# Replacements in a minibinder against a bacterial multi-ubiquitin domain-containing protein

The target was a multi-ubiquitin domain-containing protein from bacteria, possibly a single domain of it.

Target sequence: MAEQRPESKDGKFTYKVNGTQFDSKSEFLTAREILEMAAKASVIPGKPDEYYLQGDKRRYKDDDKIDLQEDNIFITIPNTPTPVASRNRV

Starting binder sequence: DEEEEEEEEERRRKRRKRKKEIRLMILYFFNQFEHLARRLLEGSSDENVREFKKLLGKAMRFYRRNVDDMSEEQREEFLSIIEDMARVLLELQ

Predicted starting complex, target first:
């Protein structure tokens, strides 16, 4: 157990998106990077552009740099989709 | 002893993080339910129904895994969301 995991930070920084755990070698990630990892892991259906990242107390903009030691539990919330029926009228 | 104190501190951090996670995940499921229910009202394709069923399954698993860490209010709120999802599926089929 002790041999397989360095006790220091060069092991990894963990975070969760929609209840799924991810690992990062960097202490800092942008919200876009987190959304892209979630999409790659199929934690969100569709593209990262269709969602925004929600932390405990705030919504993040794509370029916001997040310190994973301060906030590492996230959910994704769909942006407002454009309904197909509504587009037919415009 | 030092090990035990470190474990207790880590456990307190995990408990605070778990409370935050539960609050966020209830918000997640509510928003996903609204999103997918709206898509079903616009067109009940097989894919849309399948996605909705997957969401319900995830919600039920989340409840079962986390119910002991939920407040009574959170349990009632989350079960209401699950019941609403199940009702939407029954009305389709």
């Amino acid at each position: 157990m002790a041999e397989q995991r360095p006790e220091s930070k060069d092991g990894k920084f963990t975070y969760k998106v929609n209840g799924t755990q991810f690992d990062s070698k960097s202490e800092f990630l942008t919200a876009r990077e987190i959304l892209e990892m979630a999409a790659k892991a199929s934690v969100i259906p569709g593209k990262p552009d269709e969602y925004y990242l929600q932390g405990d107390k705030r919504r993040y903009k794509d370029d916001d740099k997040i310190d994973l030691q301060e906030d590492n539990i996230f959910i994704t919330i769909p942006n407002t989709p454009t309904p197909v029926a509504s587009r037919n009228r415009v | 002893d030092e090990e035990e104190e470190e474990e207790e501190e880590e456990r307190r951090r995990k408990r605070r993080k778990r409370k935050k996670e539960i609050r966020l995940m209830i918000l997640y499921f509510f928003n996903q339910f609204e999103h997918l229910a709206r898509r079903l009202l616009e067109g009940s394709s097989d894919e849309n129904v399948r996605e909705f069923k997957k969401l319900l399954g995830k919600a039920m698993r989340f409840y079962r895994r986390n119910v002991d860490d939920m407040s009574e209010e959170q349990r009632e709120e989350f079960l209401s969301i699950i019941e609403d999802m199940a009702r939407v599926l029954l009305e389709l089929q």

All structures and binding changes described here were predicted by computer, and none was measured.

## Glu8Pro/Asn31Ser/Glu42Ala/Glu76Arg

The starting design served as the first reference. Of the four binder residues replaced, only Asn31, on helix 1, had a steady contact, lying against target Ile77. Computed binding hardly moved, and the replacements were not kept.

Ser31 merely grazed target Thr76, Ile77 and Pro78, and the other three positions stayed off the interface. The asparagine's packing was probably a minor contribution.

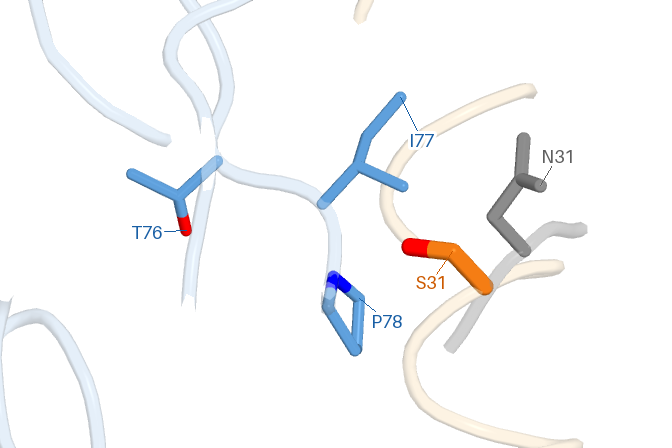
Asn31Ser beside target Thr76, Ile77 and Pro78, with the old side chain in gray, the new one in orange and target residues in blue. In every panel, a dashed line is a polar contact in that particular model; the text goes by what most predictions agree on, which may be fewer bonds.

## Leu24Ile/Met25Leu/Glu42Met

Binder Leu24 sat midway along the contact face of helix 1, against target Gly55, Asp56, Ile73 and Ile75. Its neighbor Met25 covered target Asn18 and Gly19, while Glu42 made no lasting contact. The mutant was predicted to weaken binding greatly and was dropped.

It could not be placed reliably on the target, so there were no new contacts to read. Isoleucine branches closer to the backbone than leucine, and leucine is shorter and less flexible than methionine. Either difference might have spoiled a close fit, even though both positions stayed hydrophobic.

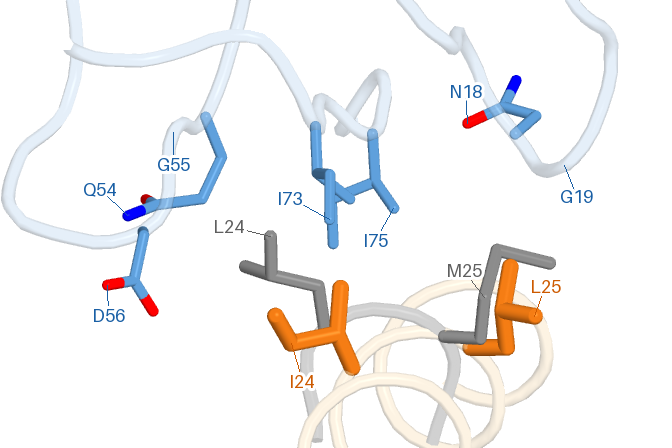
Leu24Ile and Met25Leu with target Asn18, Gly19, Gly55, Asp56, Ile73 and Ile75.

## Glu21Leu/Arg23Gln/Tyr28Arg/Gln32Glu

In the reference, binder Glu21 formed a salt bridge with target Lys16 and also leaned on Ile73, while binder Arg23 paired with target Asp56. Tyr28 rested on target Asn18 and Ile75, and Gln32 just reached target Pro78. The predicted loss was large, and the reference stood.

No dependable binding arrangement emerged. The mutant had given up the charges for both salt bridges along with an aromatic ring, so the loss could not be assigned to any one replacement.

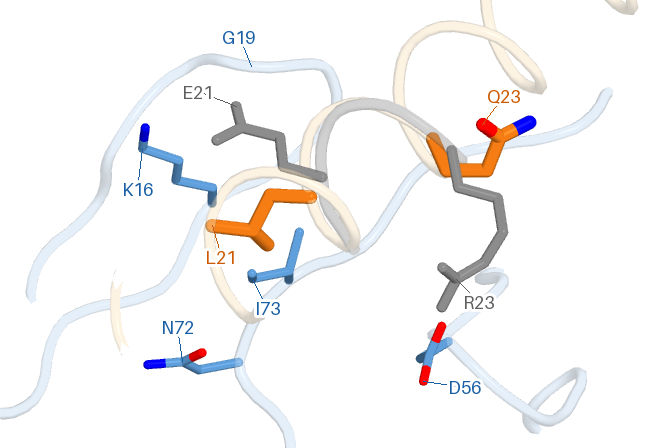
Glu21Leu and Arg23Gln, overlaid on the reference pose, near target Lys16, Asp56 and Ile73.

## Tyr28Arg

This mutant changed only the binder tyrosine that lay across target Asn18 and Ile75. Computed binding fell steeply, and the arginine was discarded.

Again the binder found no convincing position. This replacement was thus damaging by itself, and could have accounted for the preceding result. A likely explanation is that a long, charged side chain was hard to accommodate between a neutral amide and a hydrophobic isoleucine.

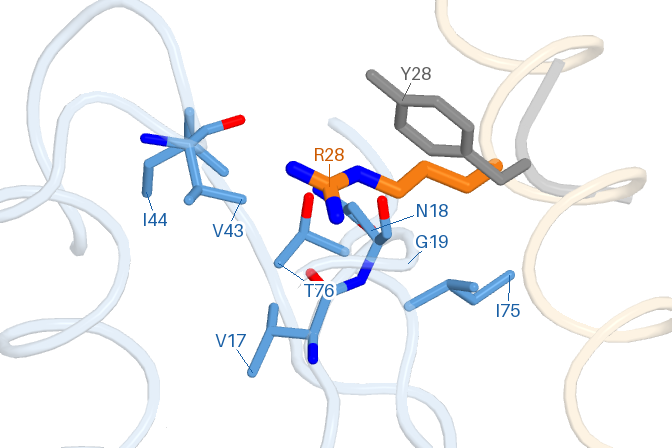
Tyr28Arg, superimposed on the reference pose, among target Asn18, Gly19, Val43 and Ile75.

## Arg23Asn/Leu24Ile/Met25Gln/Glu42Val

These replacements took in the binder's Arg23 bridge to target Asp56, the Leu24 packing around target Ile73 and Ile75, and the Met25 contact with target Asn18 and Gly19. Glu42 lay outside the interface. Binding was predicted to weaken sharply, so nothing was carried forward.

The modelled complex was too uncertain to interpret. Leu24Ile had now appeared in two large losses, which made it a suspect, but Met25 had changed both times as well.

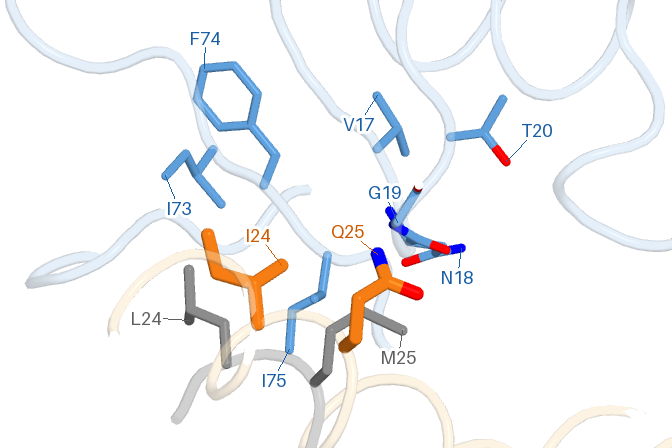
Leu24Ile and Met25Gln, placed on the reference pose, with target Asn18, Gly19, Ile73 and Ile75.

## Lys20Tyr/Arg23Val/Leu24Phe/Glu51Lys

Binder Lys20, Arg23 and Leu24 all met target Asp56, with the leucine also reaching Gly55, Ile73 and Ile75. Binder Glu51, on helix 2, had no steady partner. The result was a large predicted loss, and the mutant was set aside.

Its position on the target was unresolved. Two aromatic rings may have crowded the target's Gly55 and Asp56 loop, and removing both nearby positive charges would have left the aspartate without a counter-charge.

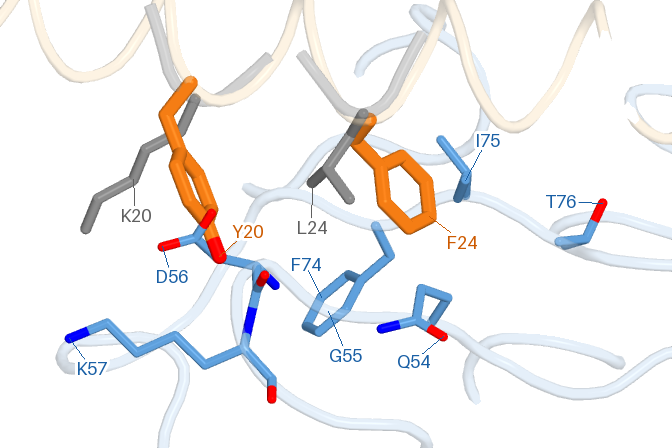
Leu24Phe and Lys20Tyr, overlaid on the reference pose, beside target Gln54, Gly55, Asp56 and Ile75.

## Arg23Asn/Tyr28Val/Gln32Asp

Here the binder residues replaced were Arg23, paired with target Asp56; Tyr28, lying on target Asn18 and Ile75; and Gln32, at the edge of target Pro78. Computed binding went far down, leaving the reference unchanged.

There was no trustworthy complex to inspect. Valine could offer neither the tyrosine's broad face nor a polar group for target Asn18, though the lost salt bridge or the new aspartate might also have contributed.

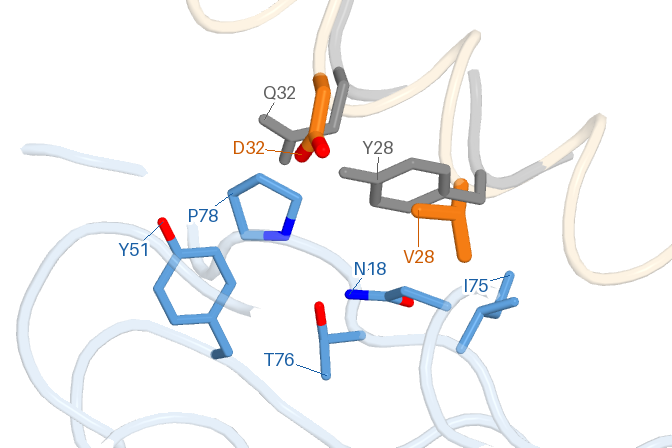
Tyr28Val and Gln32Asp, set on the reference pose, with target Asn18, Tyr51, Ile75 and Pro78.

## Glu21Asn

Binder Glu21 had both an ionic contact with target Lys16 and a packing contact with target Ile73. Replacing it left predicted binding essentially level, and the glutamate was retained.

The binder shifted somewhat, and Asn21 kept the Ile73 contact while losing Lys16. That salt bridge appeared dispensable, perhaps because exposed charge pairs gain little over contact with water.

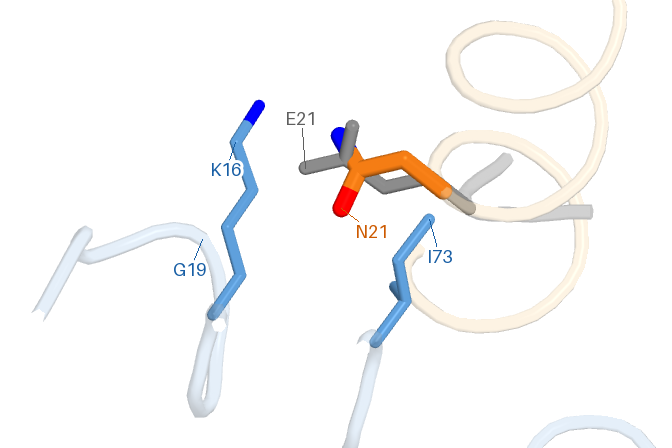
Glu21Asn with target Lys16, Gly19 and Ile73.

## Glu21Asp/Arg23Met/Glu51Asp

This mutant altered both of the binder's salt-bridging residues, Glu21 opposite target Lys16 and Arg23 opposite target Asp56, together with the unengaged Glu51. It was predicted to weaken binding and was not adopted.

Binder Asp21 still paired with target Lys16 and touched Ile73, and binder Asp51 brushed target Pro45. Met23, however, held no contact, and as the binder shifted, Leu24 also came off target Asp56. Loosening around that aspartate was a plausible cause, although the shorter acid at position 21 could have played a part.

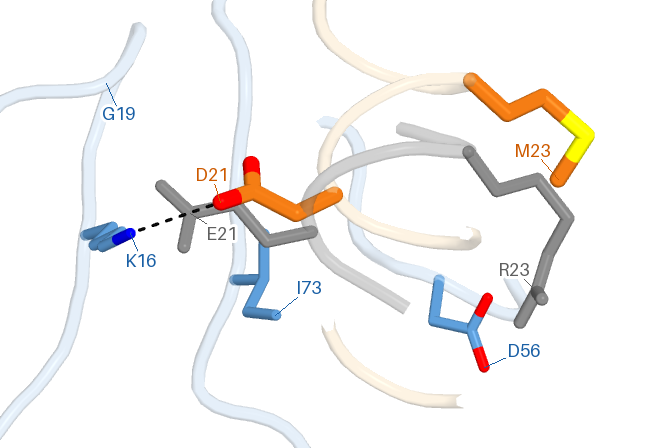
Glu21Asp and Arg23Met near target Lys16, Asp56 and Ile73.

## Met60Lys

Binder Met60, on helix 2, made no regular contact with the target. Neither a gain nor a loss was predicted, and the methionine stayed.

The lysine also remained clear of the target, which probably explained why the added charge made no difference.

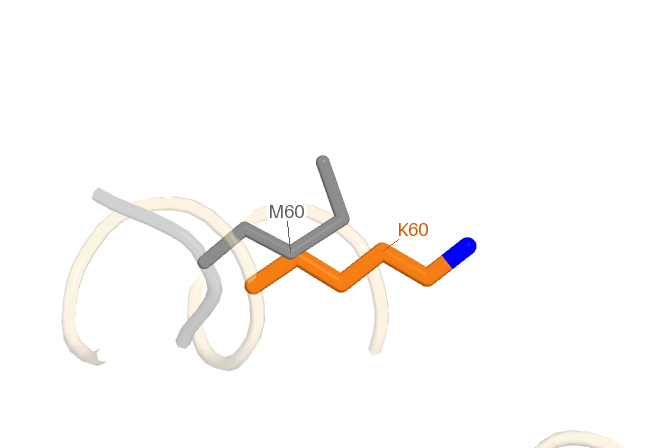
Met60Lys, with no target residue near enough to be drawn.

## Glu5Gly/Arg13Tyr/Asp68Arg

Binder Glu5 and Arg13 lay early in helix 1 and Asp68 on helix 2, and none engaged the target steadily. Computed binding went up, and this mutant became the reference.

Only Tyr13 reached the target, lightly touching Ala2 and Asn72. Its ring may have begun to extend the interface toward the target's N-terminus, but such faint contacts did not fully explain the gain, and the three replacements were never separated.

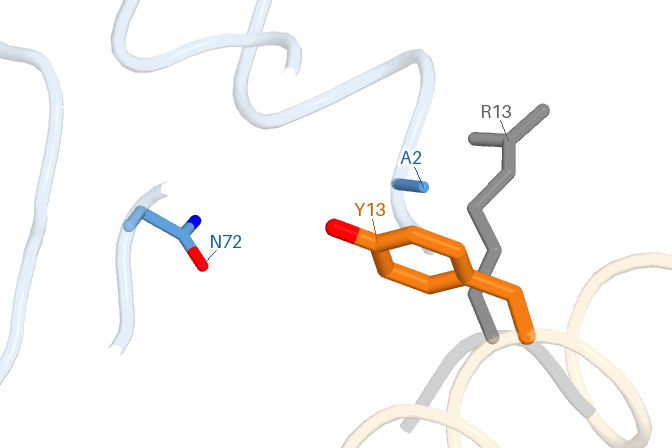
Arg13Tyr next to target Ala2 and Asn72.

## Lys17Gln

Binder Lys17, one helical turn from Tyr13, lay against target Ile73. The replacement was predicted to strengthen binding and was taken into the reference.

Gln17 preserved that packing and added a hydrogen bond to target Asn72. With only one residue changed, the gain belonged to the glutamine. Its methylenes could cover the isoleucine while its amide, both a donor and an acceptor, presumably suited the asparagine better than the lysine's charged tip had.

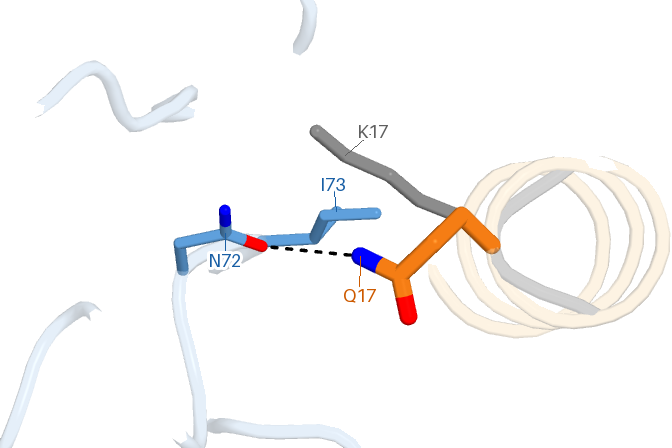
Lys17Gln with target Asn72 and Ile73.

## Leu27Arg/Gln32Met/Arg65Lys/Phe78Leu

In the current reference, binder Leu27 rested on target Ile75 and Ile77, and Gln32 skimmed target Thr76 and Pro78. Binder Arg65 on helix 2 and Phe78 on helix 3 had no steady target contacts. A predicted gain followed, and all four replacements entered the reference.

Arg27 kept both isoleucine contacts and also lay along target Gln54, hydrogen-bonding to it. Met32 settled against target Pro45, Tyr51 and Pro78, a largely nonpolar cluster well matched to its flexible, hydrophobic side chain. Lys65 and Leu78 stayed off the target, but helix 2 joined in elsewhere: binder Glu51 met target Pro45, and binder Lys58 hydrogen-bonded to the backbone of target Asn18. The broader interface probably produced the gain, though no single replacement could be credited.

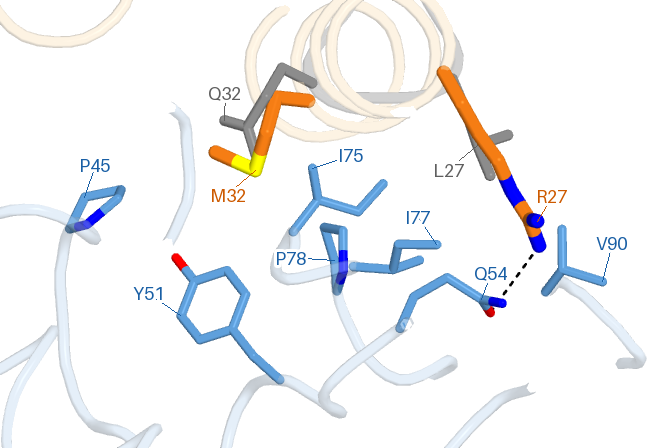
Leu27Arg and Gln32Met among target Pro45, Tyr51, Gln54, Ile75, Ile77 and Pro78.

## Glu10Gln/Tyr28Asn/Phe30Gly/Asn31Ala

Binder Tyr28 still covered target Asn18 and Ile75, and Asn31 lay on target Ile77. Glu10 grazed target Pro6, and Phe30 had no target partner. Computed binding stayed about where it was, so the reference was kept.

Asn28 maintained the Ile75 contact and hydrogen-bonded to target Asn18 and the backbone of Thr76. Ala31 still met target Ile77, while Gln10 and Gly30 touched nothing consistently. Position 28 therefore did not strictly need a ring, at least in this later background. The hydrogen bonds of a compact, neutral amide may have made up for the lost surface.

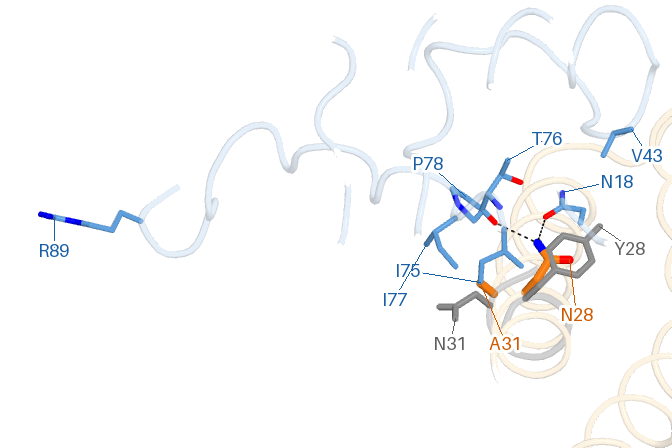
Tyr28Asn and Asn31Ala with target Asn18, Ile75, Thr76 and Ile77.

## Glu10Val/Arg16Gly/Arg23Val

Binder Glu10 and Arg16 had only marginal contacts, with target Pro6 and Glu3 respectively, whereas Arg23 held the salt bridge to target Asp56. Predicted binding was little changed, and the replacements were left behind.

None of the new residues engaged the target, and binder Leu24 lost touch with Asp56. Binder Lys20, however, took over the salt bridge. That handover could explain why losing Arg23 was tolerated here, whereas no such compensation had appeared with Arg23Met.

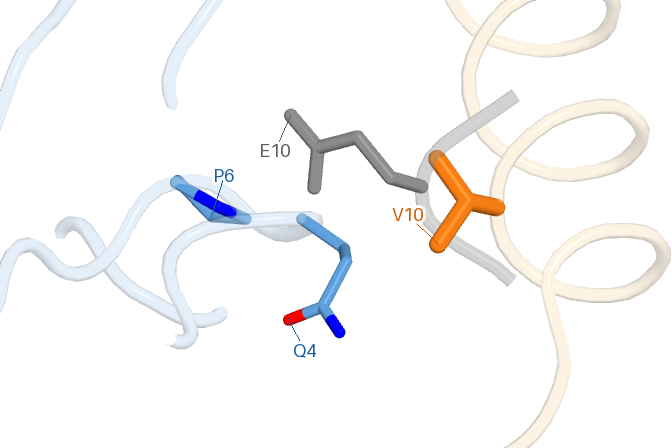
Glu10Val near target Gln4 and Pro6.

## Glu10Arg/Tyr13Val/Leu24Asp/Arg27Tyr

By this stage binder Tyr13 lay against target Arg5 and hydrogen-bonded to Asn72, while Glu10 skimmed target Pro6. Leu24 occupied the patch formed by target Gly55, Asp56, Ile73 and Ile75, and Arg27 spanned target Gln54, Ile75 and Ile77. The prediction was a large loss of binding, and the mutant was rejected.

The binder adopted a different pose in which none of the four new residues held a target contact. In the original arrangement, Asp24 would have put a negative charge against the target's isoleucines and beside its Asp56. That was a likely source of trouble, compounded by the removal of Tyr13 and Arg27.

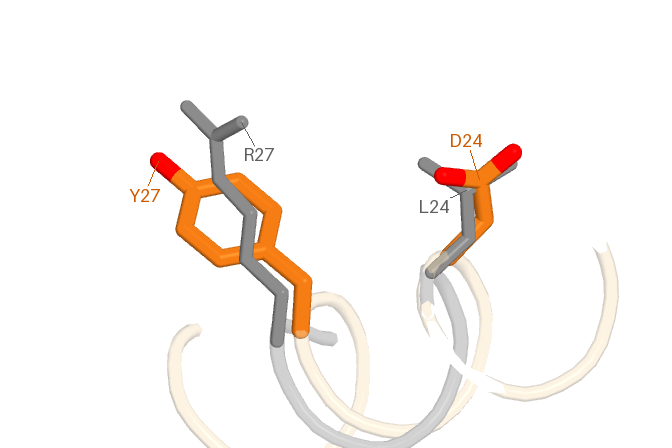
Leu24Asp and Arg27Tyr, with the reference binder overlaid on the mutant's pose and no target residue close enough to be drawn.

## The resulting design

The best design overall carried Glu5Gly/Arg13Tyr/Lys17Gln/Leu27Arg/Gln32Met/Arg65Lys/Asp68Arg/Phe78Leu. It was predicted to bind far more strongly than the starting design, with a confidently modelled interface.

Final binder sequence: DEEEGEEEEERRYKRRQRKKEIRLMIRYFFNMFEHLARRLLEGSSDENVREFKKLLGKAMRFYRKNVRDMSEEQREELLSIIEDMARVLLELQ

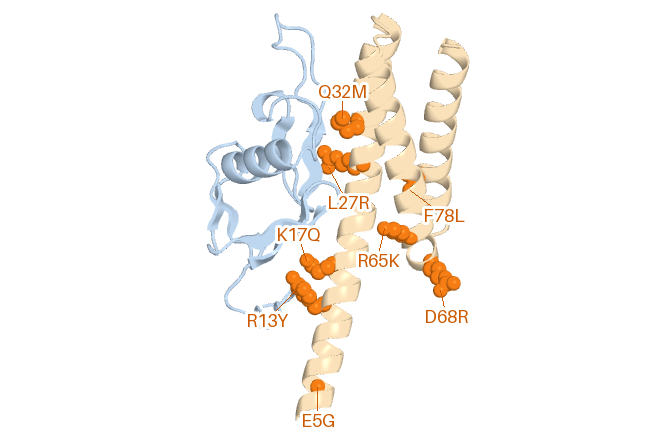
The whole final complex, with the target in pale blue, the binder in pale orange and side chains that differ from the start as orange spheres.

## What the target wants from a binder

The predictions favored a helix laid across target Ile73, Ile75 and Ile77, with binder Leu24 at the center and Met25 over target Asn18 and Gly19. Every mutant that changed Leu24 suffered a large predicted loss, although it was never changed alone. Binder position 28 accepted tyrosine or, in the later background, a hydrogen-bonding asparagine.

Around that center, the predictions favored side chains that both packed and hydrogen-bonded: Gln17 and Tyr13 toward target Asn72, and Arg27 toward target Gln54. Only the glutamine's benefit was isolated. Hydrophobic Met32 appeared to suit target Pro45, Tyr51 and Pro78, with binder His35, Glu51 and Lys58 completing the rim. A salt bridge to target Asp56, from binder Arg23 or Lys20, seemed worth keeping, while the one from binder Glu21 to target Lys16 was optional and position 31 tolerated small residues.

The clearest thing to avoid was arginine at binder position 28. With less certainty, the predictions also argued against valine there, against isoleucine, phenylalanine or aspartate at position 24, and against leaving target Asp56 without a positive partner.